Shaping a nanobody against an LprI domain protein

The target was a lysozyme inhibitor LprI N-terminal domain-containing protein from Pseudomonadaceae. All structures and outcomes here were computed by a predictive model, and real binding may differ.

Target sequence: MMKAFHLVLAMAWPVIAGAQVEAVYTDAEAANKARLLIEEAHALHARVTEICSDPNATGLLYQVAEEVVRKLDDWPDHYRKRQALTSYHACRQSMVDVQTYAYACAQGGFKGGAEKYMQRRWTEDTASCDQAIRASELSQGHGN

Starting nanobody (VHH): EVQLVESGGGVVQPGGSLRLSCAASGFLISESVMSWVRQAPGKGPEWVSSILDFPDFTMYADSVKGRFTISRDNSKNTLYLQMNSLRPEDTALYYCAKDAIGRYRLDRSSQGTLVTVSS

Modelled complex:
């Protein structure tokens, strides 16, 4: 009776987290996952932009960063075994850019070159993401 | 398969220095925001420092600014924290984190490395 109690406690947390690592995606599933992620990245980026200069928004900025963590946990970081997701790396990087932006704002805002760098990186990553999604749509939609 | 292994902690006197390392596997630190977080006895996690992916931008908590330096070596996939002018209040378990600040880092499989600053 007492020994079964220890086994139940030991398995409650780590097993659930590990089960999601083994996802394998078709090309269409990867493209749809990327499209949903980039839509969310744009929404969160806009929220950060709106509150970045507000000295009272530090808590809200950290809440955005936590939301990014949850989105990235659902998106494997390195795609060595999930080749379909590899084409959409820039989509994942766009969400990472939002987290970086939120941290920098929370630390008291950007100074000089940091803001320009962050804006350029966001622009490049979102453009590369959009390009990968468009390439996939042409592949799937062009049955000719 | 994301794994973070911290090392380099130890016991030092106030004013001393330590360099912490965080060896990463399962992802490229060059493509991630990386952070150091610490947890003092009886307290919740405290963000210490972050480094952006390329180029290296660094951010620090006010309590460590000017004393600590975050860095990385992308060829070794390793994150570092150089800690100088250590104070007793820097005593904590230090761990690195991928992409995030907050409670979700406590659910990842990392042990951290203990830093004790005492006379």
């Amino acid at each position: 009776m007492m020994k079964a109690f220890h086994l139940v406690l030991a398995m409650a947390w780590p097993v659930i987290a590990g089960a999601q690592v083994e996802a394998v995606y078709t090309d269409a599933e990867a493209a749809n996952k990327a499209r949903l992620l980039i839509e969310e990245a744009h929404a969160l980026h806009a929220r950060v932009t709106e509150i970045c200069s507000d000295p009272n928004a530090t808590g809200l900025l950290y809440q955005v960063a936590e939301e990014v963590v949850r989105k990235l946990d659902d998106w494997p970081d390195h795609y060595r075994k999930r080749q379909a997701l590899t084409s959409y790396h820039a989509c994942r990087q766009s969400m990472v850019d939002v987290q970086t932006y939120a941290y920098a704002c929370a630390q008291g805002g950007f100074k000089g070159g940091a803001e320009k760098y962050m804006q350029r990186r966001w622009t490049e990553d979102t453009a590369s993401c959009d390009q990968a999604i468009r390439a996939s749509e042409l592949s799937q939609g062009h049955g000719n | 398969e994301v794994q973070l292994v911290e090392s380099g902690g130890g016991v030092v006197q106030p004013g001393g220095s330590l360099r912490l390392s965080c060896a990463a596997s399962g992802f490229l630190i060059s493509e991630s925001v990386m952070s150091w977080v610490r947890q003092a006895p009886g307290k919740g996690p405290e963000w210490v420092s972050s480094i952006l992916d390329f180029p290296d931008f660094t951010m620090y908590a006010d309590s460590v600014k000017g004393r600590f330096t975050i860095s990385r070596d992308n060829s070794k996939n390793t994150l570092y924290l150089q800690m100088n002018s250590l104070r007793p209040e820097d005593t904590a378990l230090y761990y690195c984190a991928k992409d995030a600040i907050g409670r979700y880092r406590l659910d990842r499989s990392s042990q951290g490395t203990l830093v004790t600053v005492s006379s």

Residues are numbered sequentially along each chain, not by an antibody scheme. The starting binder lay across a largely helical surface. Its Trp47, Leu52, Phe57, Met59 and Ile101 covered a patch formed by target Thr100, Tyr103, Ala104, Gln107, Ala114 and Tyr117. Binder Asp53, Asp99 and Arg108 made salt bridges with target Arg121, Arg92 and Asp73, respectively. Each mutant was built on, and compared with, the best design so far: the incumbent.

1. The mutant p.Gly26Gln/p.Glu31Leu was a poorer predicted binder. Binder Gly26 and Glu31 had only grazed target His78 and Gln93, respectively. The mutant could not be placed reliably, and those faint contacts did not explain the setback.

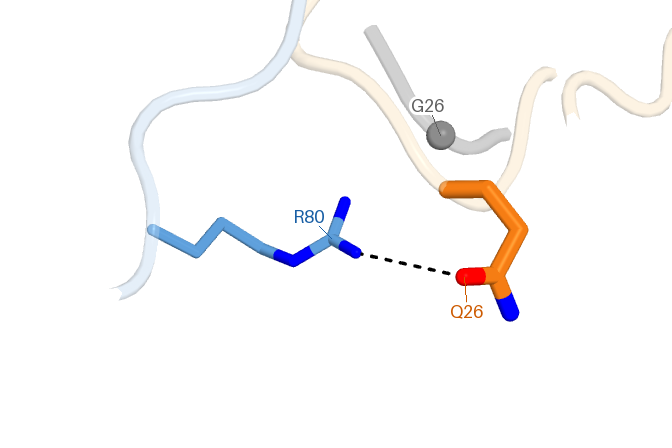
The p.Gly26Gln site with target Arg80, showing the old side chain in gray, the new in orange and the target in blue. The close-ups each come from a single predicted structure, whose polar contacts are dashed; some don't hold up in repeat predictions, and the text doesn't count them.

2. The substitution p.Met59His was predicted to impair binding. Binder Met59 had rested against target Tyr103, Ala104 and Gln107, whereas histidine gave no dependable pose. A polar, rigid ring may have suited this patch less than a flexible, nonpolar chain.

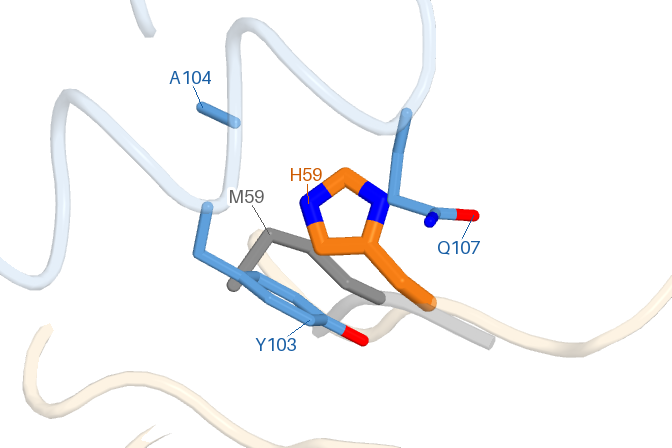
The p.Met59His site with target Tyr103, Ala104 and Gln107.

3. With p.Asp99Pro/p.Asp107Glu, predicted affinity was lower. Binder Asp99 had formed a salt bridge with target Arg92 and a backbone hydrogen bond to target Gln99, while binder Asp107 had no consistent partner. Proline lacks both the charge and a backbone NH, making it the likelier cause, but the substitutions came together and the new pose was uncertain.

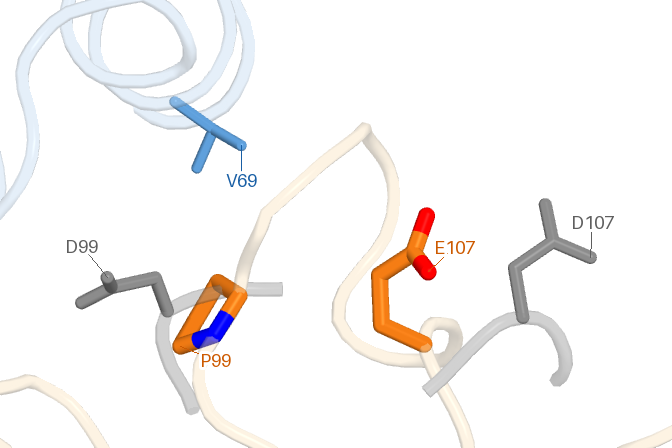
The p.Asp99Pro/p.Asp107Glu sites with target Val69, the old binder overlaid on the new pose.

4. The pair p.Phe54Arg/p.Pro55Asp was predicted to improve binding greatly and was carried forward. Binder Phe54 had only brushed target Tyr117 and Arg121, and Pro55 had made no lasting contact. In a shifted pose, Arg54 formed a salt bridge with target Asp125, despite the nearby positive charge of Arg121, while Asp55 packed against and hydrogen-bonded to target Tyr117. Binder Trp47 also gained a backbone hydrogen bond to target Tyr62. Giving this loop polar partners probably helped, although this mutant could not divide the credit.

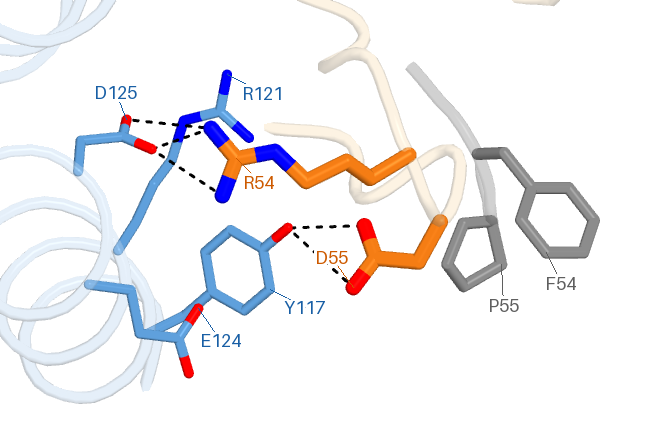
The p.Phe54Arg/p.Pro55Asp sites with target Tyr117, Arg121, Glu124 and Asp125, the old binder overlaid on the new pose.

5. Against the new incumbent, p.Phe57Val/p.Met59Trp was a much poorer predicted binder. Binder Phe57 had touched target Ala114 and Tyr117; valine kept only Tyr117. Binder Met59 had by now settled on target Thr100, Ala114 and Met118, and tryptophan added Ala104 and Phe110. However, the pose moved, breaking the backbone hydrogen bonds from binder Trp47 to target Tyr62 and binder Asp62 to target Gln107. The extra packing apparently could not offset these losses.

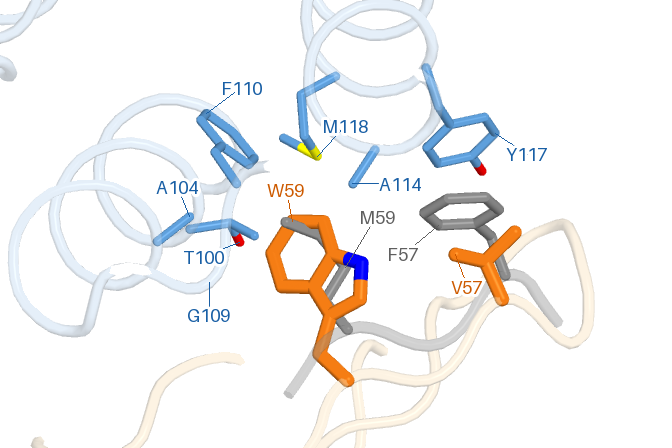
The p.Phe57Val/p.Met59Trp sites with target Thr100, Ala104, Phe110, Ala114, Tyr117 and Met118.

6. Predicted affinity was far lower with p.Arg54Ser. Short, neutral serine could not replace the salt bridge from binder Arg54 to target Asp125, and no trustworthy pose emerged. This suggested that the arginine mattered even with binder Asp55 present.

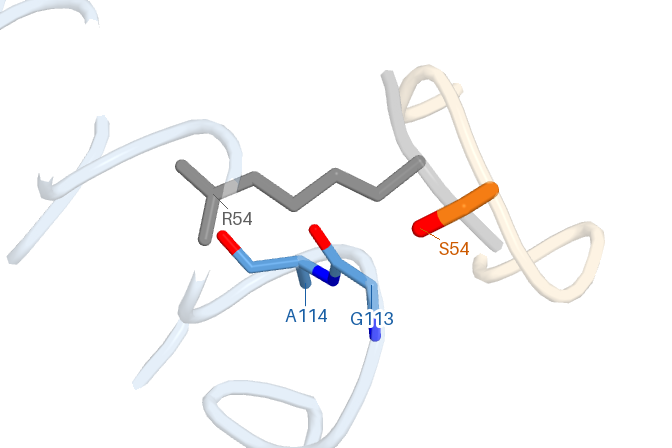
The p.Arg54Ser site with target Gly113 and Ala114, the old binder overlaid on the new pose.

7. The substitution p.Ser32Glu was predicted to impair binding severely. Binder Ser32 had no regular partner, and glutamate merely skimmed target Tyr79, His89, Arg92 and Gln93. As the pose shifted, binder Trp47 lost its contacts with target Tyr62 and Ala104. The longer, charged side chain seemed to disturb the fit without earning a salt bridge.

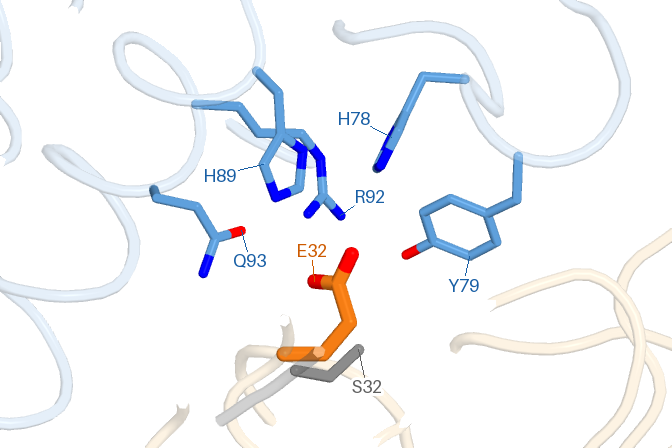
The p.Ser32Glu site with target His78, Tyr79, His89, Arg92 and Gln93.

8. The mutant p.Ala100Pro was a better predicted binder and became the incumbent. Binder Ala100 had touched target Val69; proline reached Leu72 as well. New hydrogen bonds joined binder Asp53 to target Gln93, the binder Asp99 backbone to target Arg92, and binder Arg103 to the target Leu72 backbone, although Asp99 stopped packing against Arg92. The ring probably covered this hydrophobic spot more fully and may have steadied the loop.

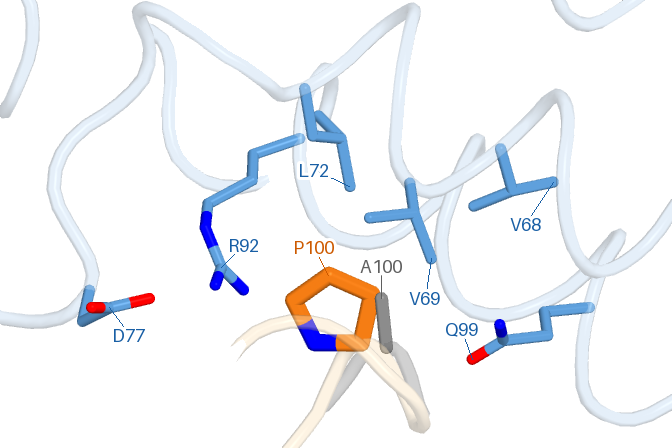
The p.Ala100Pro site with target Val68, Val69, Leu72, Asp77, Arg92 and Gln99.

9. With p.Gly26Leu/p.Leu52Trp, predicted affinity was much lower. Binder Leu26 found no stable contact where glycine had grazed target His78. Binder Leu52 had lain against target Tyr117 and Arg121, and tryptophan also reached Thr100 and Met118. Yet the salt bridge to target Asp125 disappeared, along with hydrogen bonds to target Tyr62 and Gln93. Crowding by tryptophan was a plausible cause, though it was not tested alone.

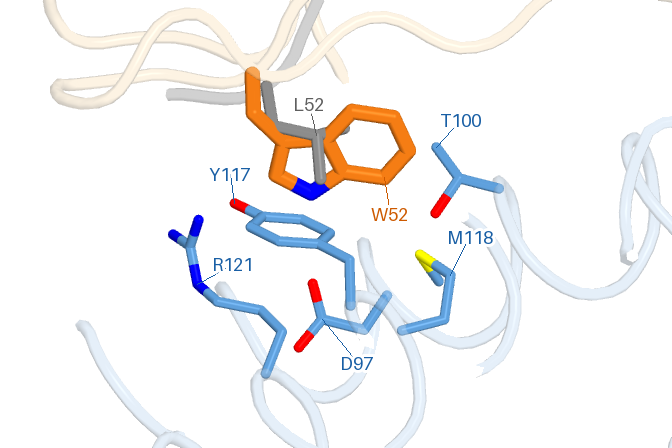
The p.Leu52Trp site with target Asp97, Thr100, Tyr117, Met118 and Arg121.

10. The pair p.Phe57Leu/p.Met59Gly gave a far poorer predicted binder. Binder Leu57 kept target Tyr117 but exchanged Ala114 for Arg120. Glycine gave up methionine's packing against target Thr100, Ala114 and Met118, and scarcely reached Tyr117. The pose shifted, perhaps because the smaller side chains left too little nonpolar surface to support it.

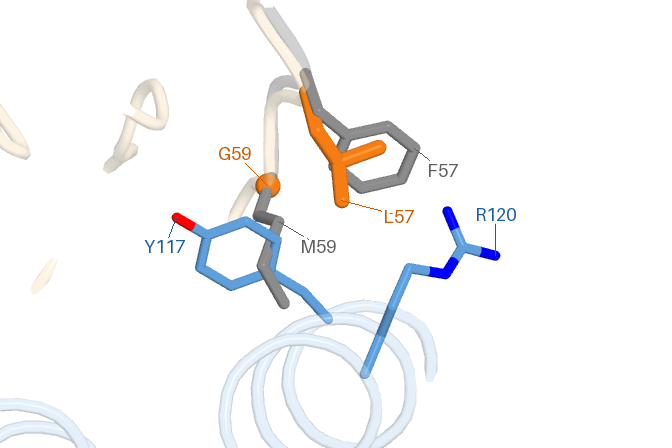
The p.Phe57Leu/p.Met59Gly sites with target Tyr117 and Arg120, the old binder overlaid on the new pose.

11. Together, p.Met59Lys/p.Lys98His were predicted to impair binding sharply. Binder Met59 had occupied a mostly nonpolar patch, while Lys98 had leaned on target Asp77 and hydrogen-bonded to its backbone, close to the like charge of Arg92. Burying a charge at 59 or losing the Asp77 contact could each have hurt, but no reliable pose was available to distinguish them.

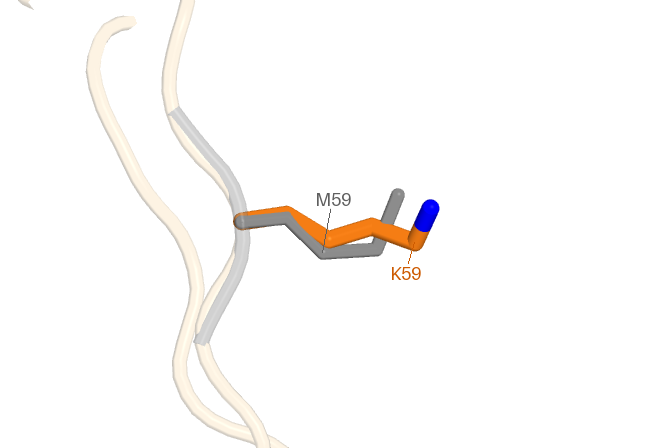
The p.Met59Lys site, with the old binder overlaid on the new pose.

12. The substitution p.Met59Ile left predicted affinity about unchanged, so the incumbent kept methionine. Isoleucine retained target Ala114 and touched Gly109 in place of Thr100 and Met118. The position apparently tolerated another nonpolar side chain of similar size.

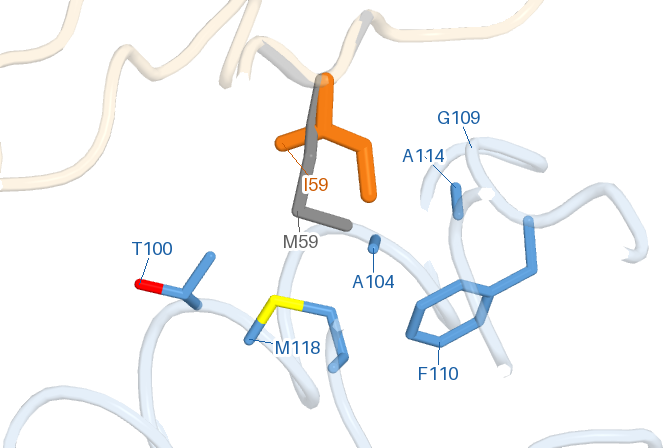
The p.Met59Ile site with target Thr100, Ala104, Gly109, Phe110, Ala114 and Met118.

13. The mutant p.Asp55Ile/p.Arg103Leu was a much poorer predicted binder. Binder Ile55 lay against target Ala114 and Tyr117 but lacked aspartate's hydrogen bond to the tyrosine. Binder Arg103 had made a salt bridge with target Asp77 and hydrogen bonds to the backbones of Leu72 and Trp75; leucine only packed against Leu72. The pose also moved. Nonpolar contact seemed a poor replacement for these polar links, though neither substitution was isolated.

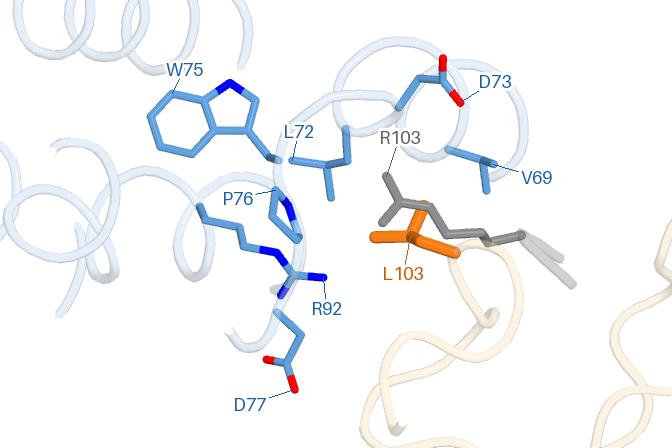
The p.Arg103Leu site with target Leu72, Asp73, Trp75, Asp77 and Arg92.

14. For p.Phe57Tyr, predicted affinity was far lower. Binder Tyr57 kept phenylalanine's contacts with target Ala114 and Tyr117 and added a hydrogen bond to the Ala114 backbone. But the pose shifted, and hydrogen bonds from binder Asp53 to target Gln93 and binder Arg103 to target Leu72 were lost. Accommodating one hydroxyl may have cost more across the interface than it gained locally.

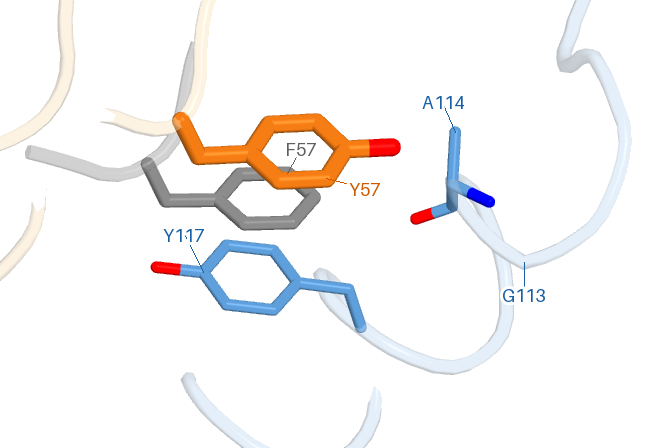
The p.Phe57Tyr site with target Gly113, Ala114 and Tyr117.

15. The reversion p.Arg54Phe was predicted to impair binding greatly. The salt bridge to target Asp125 vanished, and the binder adopted a different pose, with its Phe54 against target Gly113 and Ala114. Like the serine mutant, this pointed to a role for arginine's charge and reach.

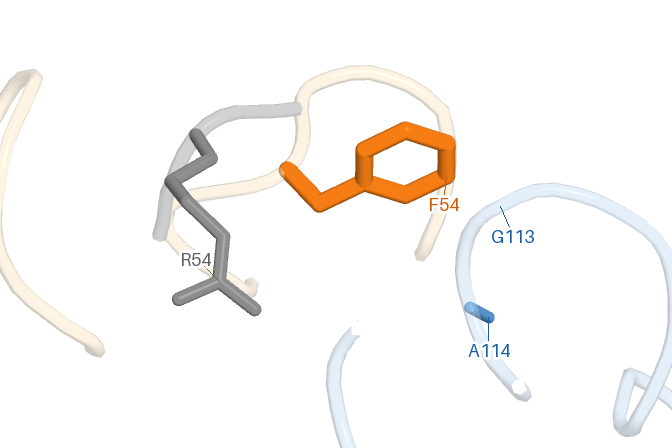
The p.Arg54Phe site with target Gly113 and Ala114, the old binder overlaid on the new pose.

The best design overall was mutant 8, carrying p.Phe54Arg/p.Pro55Asp/p.Ala100Pro. It was a far better predicted binder than the start, with a confidently modelled interface.

Final sequence: EVQLVESGGGVVQPGGSLRLSCAASGFLISESVMSWVRQAPGKGPEWVSSILDRDDFTMYADSVKGRFTISRDNSKNTLYLQMNSLRPEDTALYYCAKDPIGRYRLDRSSQGTLVTVSS

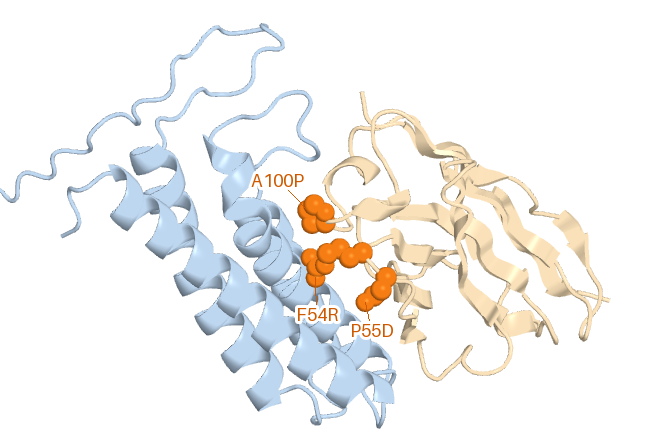
The whole final complex, with the target pale blue, the binder pale orange and the p.Phe54Arg/p.Pro55Asp/p.Ala100Pro side chains as orange spheres.

Against this target, the predictions favored a closely fitted nonpolar patch supported by charged contacts. The clearest preferences were arginine at binder position 54, within reach of target Asp125, and proline at binder position 100, against target Val69 and Leu72. Binder Asp55, Asp99 and Arg103 supplied polar links to target Tyr117, Arg92 and Asp77, respectively, and appeared worth keeping, although each was changed only alongside another residue. Binder Trp47 and Asp53 also carried contacts but were never varied.

Facing target Ala114, Tyr117 and Met118, the predictions favored phenylalanine at binder position 57, a medium-sized nonpolar residue such as methionine or isoleucine at 59, and probably leucine over tryptophan at 52. They argued against a hydroxyl on the ring at 57, glutamate at 32, and trading charged anchors for neutral side chains. Above all, they disfavored gaining local contacts at the expense of hydrogen bonds and salt bridges elsewhere in the interface.